Researcher: The target is a BetI-type transcriptional repressor C-terminal domain-containing protein from Microbacterium.

Target sequence: MTTAADDVLQLGIVERNLDRRELVRMFSIVSAEATDPGHEAHDWLRQRYARVIADYAGAIAADRAAGRIDPPVGDDTALAALVITGWEGVQIRWLADDSDPVAAMSLLLSSALRPRAA

Starting nanobody, numbered sequentially like the target: QVQLQESGGGLVQAGGSLRLSCAASGTISSLGYMGWYRQAPGKERELVAGILGDRYTVYADSVKSRFTISRDNAKNTVYLQMNSLKPEDTAVYYCAAADGPFFNNVYWGQGTQVTVSS

Modeller: All structures and binding outcomes here are computed predictions, not measurements.

Researcher: What does L31V+G100S do to the nanobody?

Modeller: It ranks lower than the starting design. In CDR1, Leu31 lies against the target's Gln47 and Arg51 and hydrogen-bonds through its backbone to Trp44, while Gly100 in CDR3 just grazes the target's Arg48. The variant cannot be placed reliably, so its contacts offer no explanation.

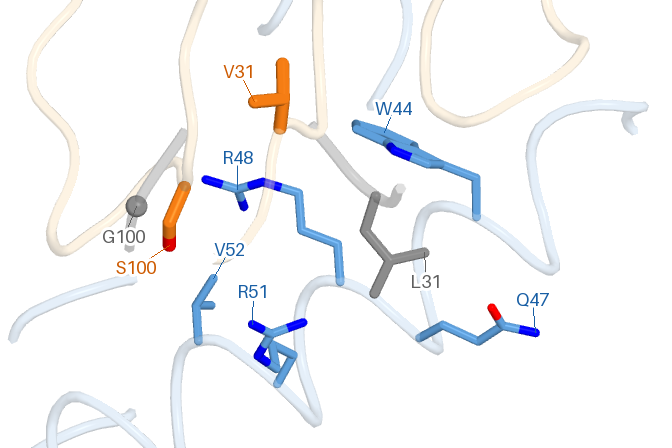
L31V+G100S near target Trp44, Arg48 and Arg51, with old side chains gray, new ones orange and target residues blue. Throughout, dashed lines are the polar contacts of just the one model drawn; the description keeps to bonds found in a majority of the models.

Researcher: And L31Y+L52N?

Modeller: That scores below the starting design, with no dependable pose. Leu52 in CDR2 normally covers the target's Met26, Val30 and Trp44. A polar asparagine may suit that greasy patch poorly, though the bulkier Tyr31 could also be responsible.

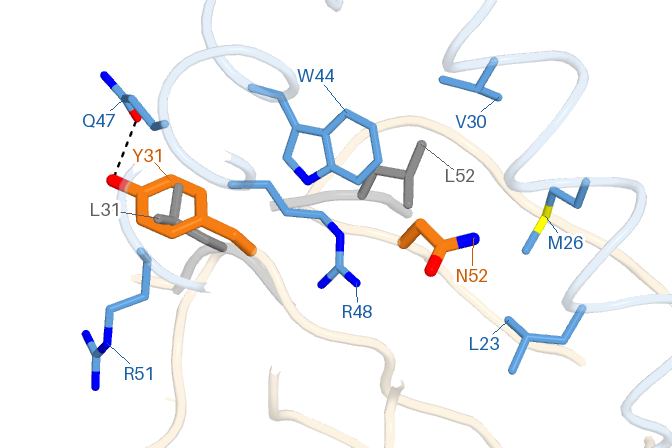
L31Y+L52N near target Met26, Val30, Trp44 and Arg51.

Researcher: What about Y33N+F102L+V106L?

Modeller: It ranks worse, and its placement is uncertain. Originally, Tyr33 in CDR1 rests on the target's Leu23 and Met26. In CDR3, Phe102 sits among the target's Val8, Leu11, Ile84 and Trp87, and Val106 meets Arg20. Giving up both aromatic rings plausibly costs hydrophobic contact.

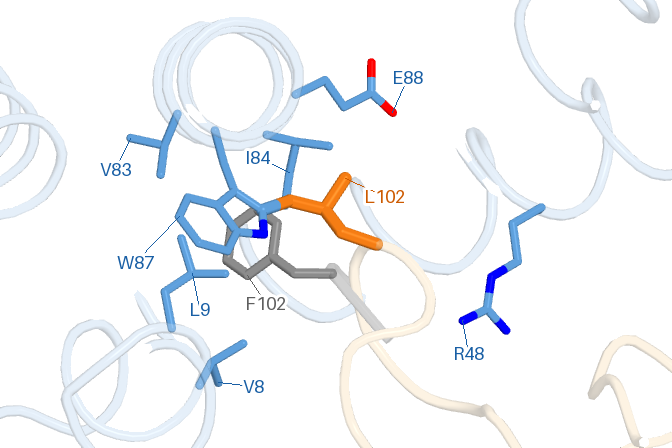
F102L near target Val8, Ile84 and Trp87.

Researcher: How does G100D+N104L fare?

Modeller: It scores about level with the starting design, which stays. Both CDR3 positions behave as before: Asp100 only brushes the target's Arg48, and Leu104 touches the target's Leu11 as asparagine did. The added charge finds no salt bridge.

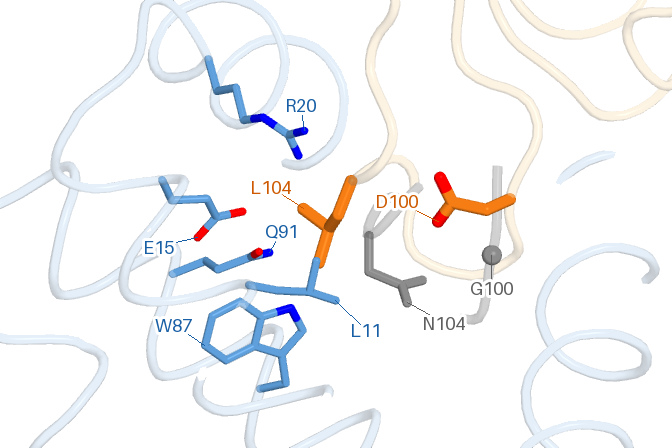
G100D+N104L near target Leu11, Arg20 and Trp87.

Researcher: What happens with S29V+V58L?

Modeller: It ranks higher and becomes the best design so far. Val29 in CDR1 loses serine's faint touch on the target's Arg51, and Leu58 in CDR2 keeps valine's contact with the target's Met26. The gains are elsewhere: Leu31's backbone hydrogen-bonds to the target's Arg48, and framework Tyr37 meets the target's Leu18 and bonds to its backbone. Despite lost contacts with target Glu40 and Arg20, the binder may be better seated.

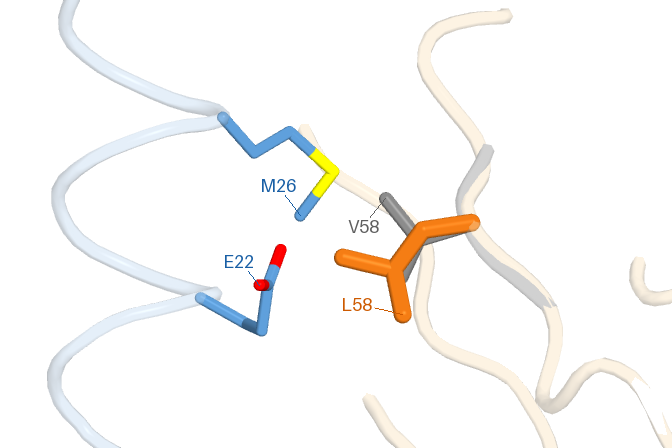
V58L beside target Glu22 and Met26.

Researcher: With those carried forward, what about L52W+Y56V+A96P?

Modeller: It scores far below the best design so far, without a trustworthy pose. Leu52 was nestled against the target's Met26, Phe27 and Trp44, where tryptophan may be too large. Valine cannot reproduce the hydrogen bond from CDR2's Tyr56 to target His39. Ala96 hardly reached the target, but proline could distort the base of CDR3.

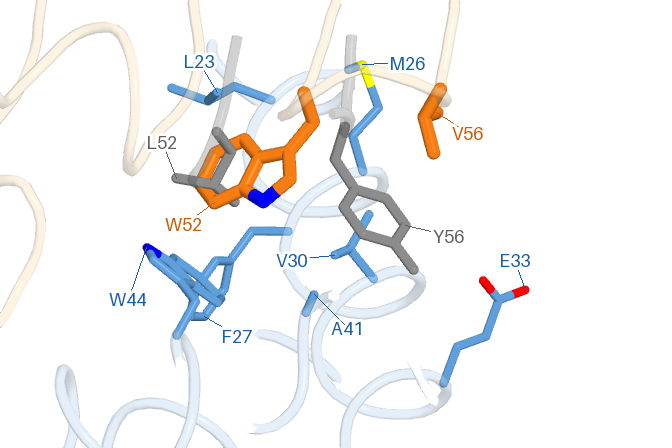
L52W+Y56V near target Met26, Phe27, Val30 and Trp44.

Researcher: And I51T+A98L+F103L?

Modeller: That is expected to be a weaker binder. Positions 51 in CDR2 and 98 in CDR3 only skim the target before and after. Leu103 keeps phenylalanine's backbone bond to the target's Arg20 and contact with Phe27, but no longer reaches Leu23 or Arg48, suggesting it underfills the site. The binder's Leu31 also loses contacts.

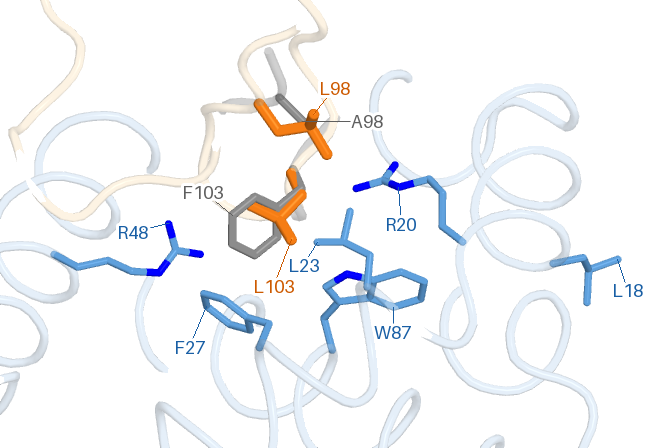
A98L+F103L near target Arg20, Leu23, Phe27 and Arg48.

Researcher: What does P101F+F103W give?

Modeller: It ranks far worse. In CDR3, Pro101 touched the target's Tyr56 and Ile84, whereas phenylalanine spreads over Tyr49, Val52, Ile84, Trp87 and Glu88. Trp103 keeps the old packing but loses the backbone bond to target Arg20, and the binder's Leu31 and Tyr37 lose hydrogen bonds too. Two enlargements in one loop may push the binder out of position.

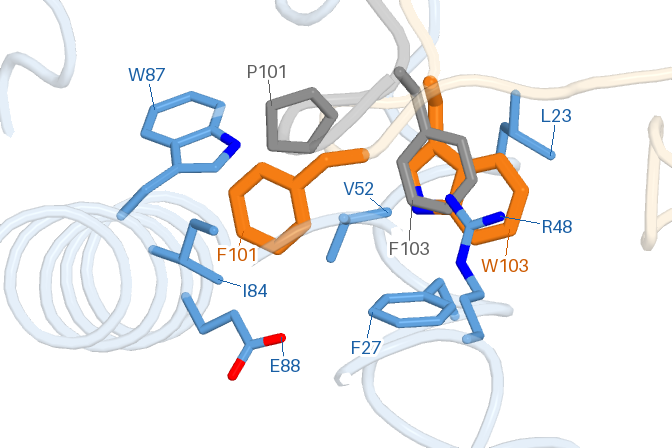
P101F+F103W near target Phe27, Arg48, Ile84 and Trp87.

Researcher: How about A98I+N104R?

Modeller: This scores above the best design so far and replaces it. Arg104 trades asparagine's contact with the target's Leu11 for a salt bridge to Asp7, while Ile98 remains at the fringe. The pose shifts, bringing Val29 onto the target's Arg51 and moving Leu31 from target Gln47, Arg48 and Arg51 toward Trp44. The charge pair is a plausible reason, although the mutations arrive together.

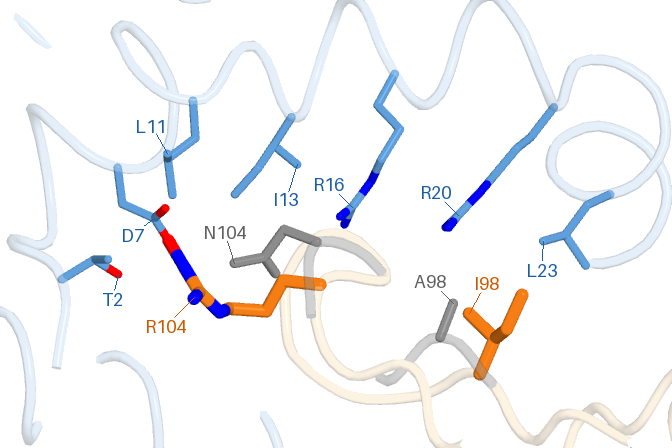
A98I+N104R near target Asp7, Leu11, Arg20 and Leu23.

Researcher: From that design, what does V29S+R104D do?

Modeller: It ranks lower. Ser29 lets go of the target's Arg51, and Asp104 loses the bridge to target Asp7, whose charge it now shares, merely grazing Ile13 and Arg16. The pose moves, and the binder's Asp99 loses its salt bridge to target Arg48. That is consistent with a positive charge being useful at 104.

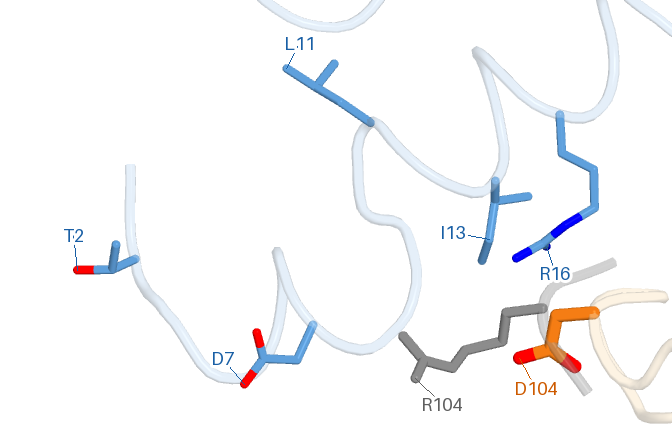
R104D near target Asp7, Ile13 and Arg16.

Researcher: And L31N+F103W+V106Y?

Modeller: A stronger binder is expected, and it becomes the best design so far. Phe103 was touching the target's Phe27 and Trp87; tryptophan adds Leu23, Trp44 and Arg48, plus a backbone bond to Arg20. Tyr106 lies along that arginine and hydrogen-bonds to it, where valine scarcely reached. Asn31 has less contact with target Trp44 than leucine did. Since F103W also appeared in a much poorer variant with P101F, its effect probably depends on its neighbours.

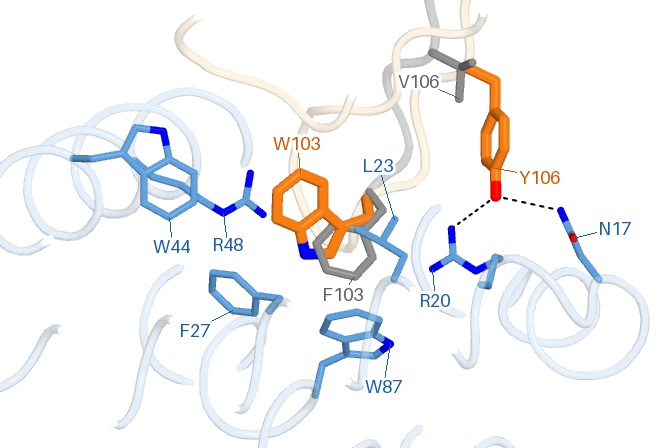
F103W+V106Y near target Arg20, Phe27, Trp44 and Trp87.

Researcher: Keeping those three, what about Y56F+Y106F?

Modeller: The pair ranks worse. Each mutation removes a hydroxyl. Phe56 still touches the target's Val30 and His39 but loses the hydrogen bonds to Glu33 and His39, and Phe106 leaves the target's Arg20 for Leu18. One or both hydroxyls therefore seem to matter.

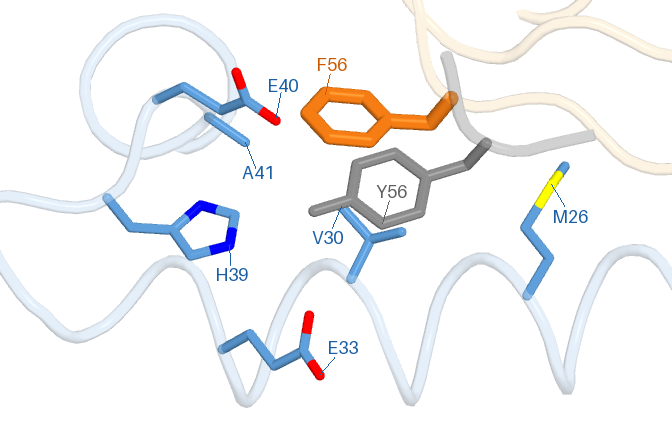
Y56F near target Val30, Glu33 and His39.

Researcher: What comes of V29S+G32S?

Modeller: It scores below the best design so far. Neither CDR1 position had a steady contact, yet Ser29 now hydrogen-bonds to the target's Arg51 and Ser32 brushes it. Meanwhile the binder's Tyr56 loses its bond to target Glu33. That might offset the gain, but the contacts give no clear answer.

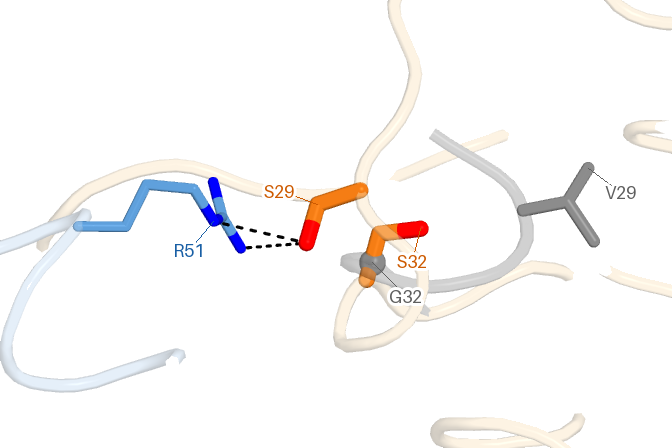
V29S+G32S beside target Arg51.

Researcher: How does L58W+Y106D do?

Modeller: It is expected to be a weaker binder. Trp58 adds the target's Leu23 to leucine's contacts with Glu22 and Met26. Asp106 replaces tyrosine's packing and hydrogen bond at target Arg20 with salt bridges to Arg16 and Arg20. These apparent gains don't explain the drop, though burying a charge or fitting a larger ring can carry a cost.

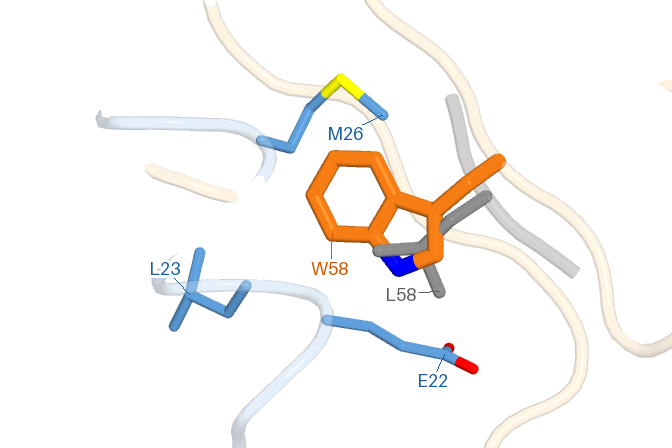
L58W near target Glu22, Leu23 and Met26.

Researcher: And T57I+L58K?

Modeller: That ranks lower. In CDR2, Ile57 gives up threonine's light touch on the target's Met26. Lys58 still meets Met26 but loses leucine's contact with target Glu22, forming no salt bridge despite the opposite charge. An uncharged side chain may suit this spot better.

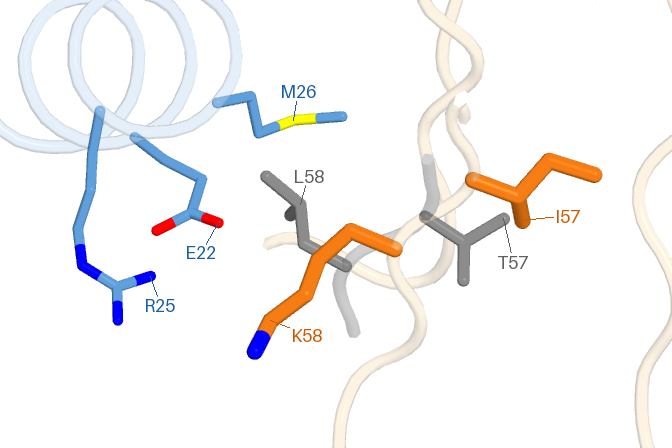
T57I+L58K near target Glu22, Arg25 and Met26.

Researcher: What about Y33E+Y106F?

Modeller: It ranks worse. Glu33 abandons tyrosine's place on the target's Leu23 and Met26 for a hydrogen bond to Trp44 and salt bridges with Arg48 and Arg51. The pose shifts, and the binder's Leu52 and Tyr56 both come off Met26. Phe106 touches target Arg20 without a hydrogen bond. The new charge pairs apparently don't repay these losses.

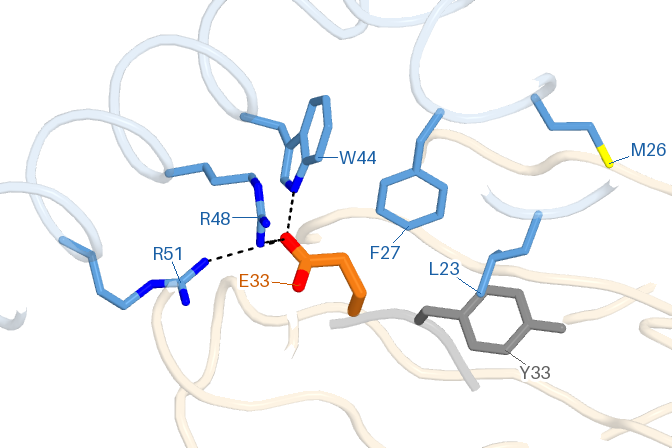
Y33E near target Leu23, Met26, Arg48 and Arg51.

Researcher: What does Y33S+R104Y give?

Modeller: It scores far below the best design so far. Ser33 leaves the target's Leu23 and Met26 and hardly reaches Trp44, while Tyr104 exchanges the bridge to target Asp7 for contact with Ile13. Again the pose shifts and Leu52 and Tyr56 slip off the target's Met26, suggesting that Tyr33 helps hold CDR2 in place.

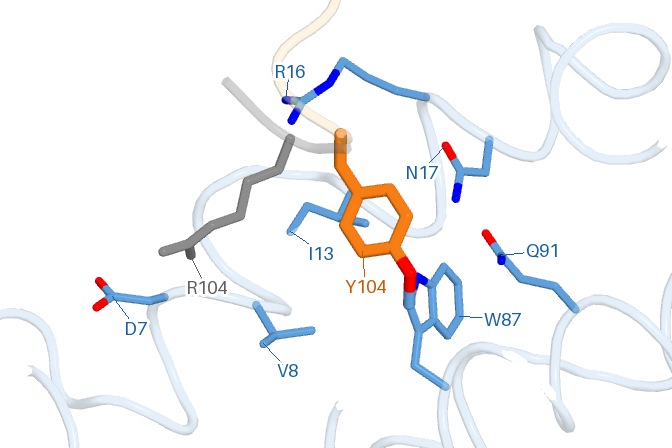
R104Y near target Asp7, Ile13 and Arg16.

Researcher: And L52V+Y56I+F102R?

Modeller: That ranks far lower, with no reliable placement. Phe102 was enclosed by the target's Val8, Tyr56, Val83, Ile84 and Trp87, a hydrophobic pocket likely to disfavor arginine. Valine also shortens the binder's Leu52, and isoleucine cannot make the side-chain hydrogen bonds of its Tyr56, so the causes cannot be separated.

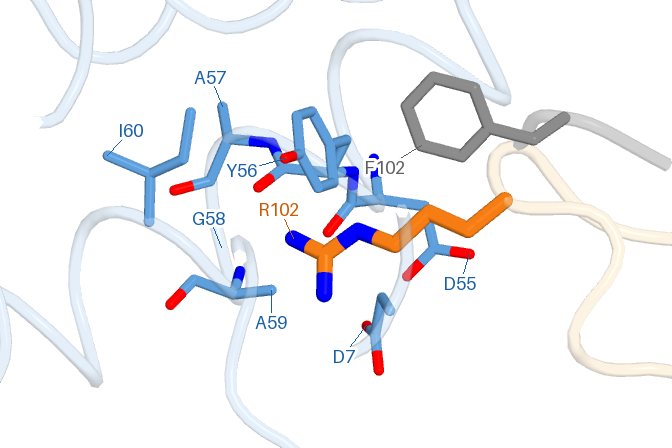
F102R near target Asp7, Asp55 and Tyr56.

Researcher: Which design is best overall?

Modeller: The one from the L31N+F103W+V106Y round, which also carries S29V+V58L and A98I+N104R. It ranks far higher than the start, and its predicted interface is moderately confident.

Final sequence: QVQLQESGGGLVQAGGSLRLSCAASGTIVSNGYMGWYRQAPGKERELVAGILGDRYTLYADSVKSRFTISRDNAKNTVYLQMNSLKPEDTAVYYCAAIDGPFWRNYYWGQGTQVTVSS

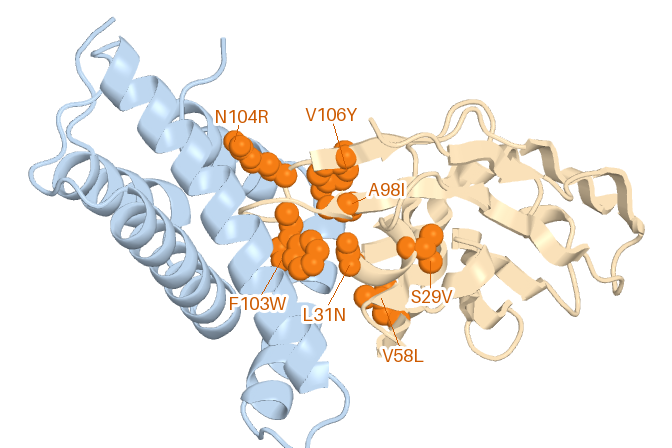
The final complex, with the target pale blue, the binder pale orange and side chains differing from the start as orange spheres.

Researcher: What does this target want from a binder?

Modeller: The predictions favor hydrophobic contact in two regions, though every round combined mutations, so individual preferences are inferred. CDR3 supplies Phe102 for the pocket around target Val8, Ile84 and Trp87, and a large aromatic, Trp103, against target Leu23, Phe27 and Trp44, with compact Pro101 alongside. Tyr33, Leu52, Tyr56 and Leu58 cover the target's helix around Met26.

Around these, the predictions favor matched polar groups: Arg104 for target Asp7, Asp99 for target Arg48 and Arg51, and Arg55 for target Glu40. Tyrosine hydroxyls suit position 56, facing target Glu33 and His39, and position 106, facing target Arg20.

They argue against small or charged replacements for the aromatics, resizing Leu52, enlarging 101 and 103 together, and putting an acid at 104. Extra salt bridges are not favored when they come at the expense of the packing around the target's Met26.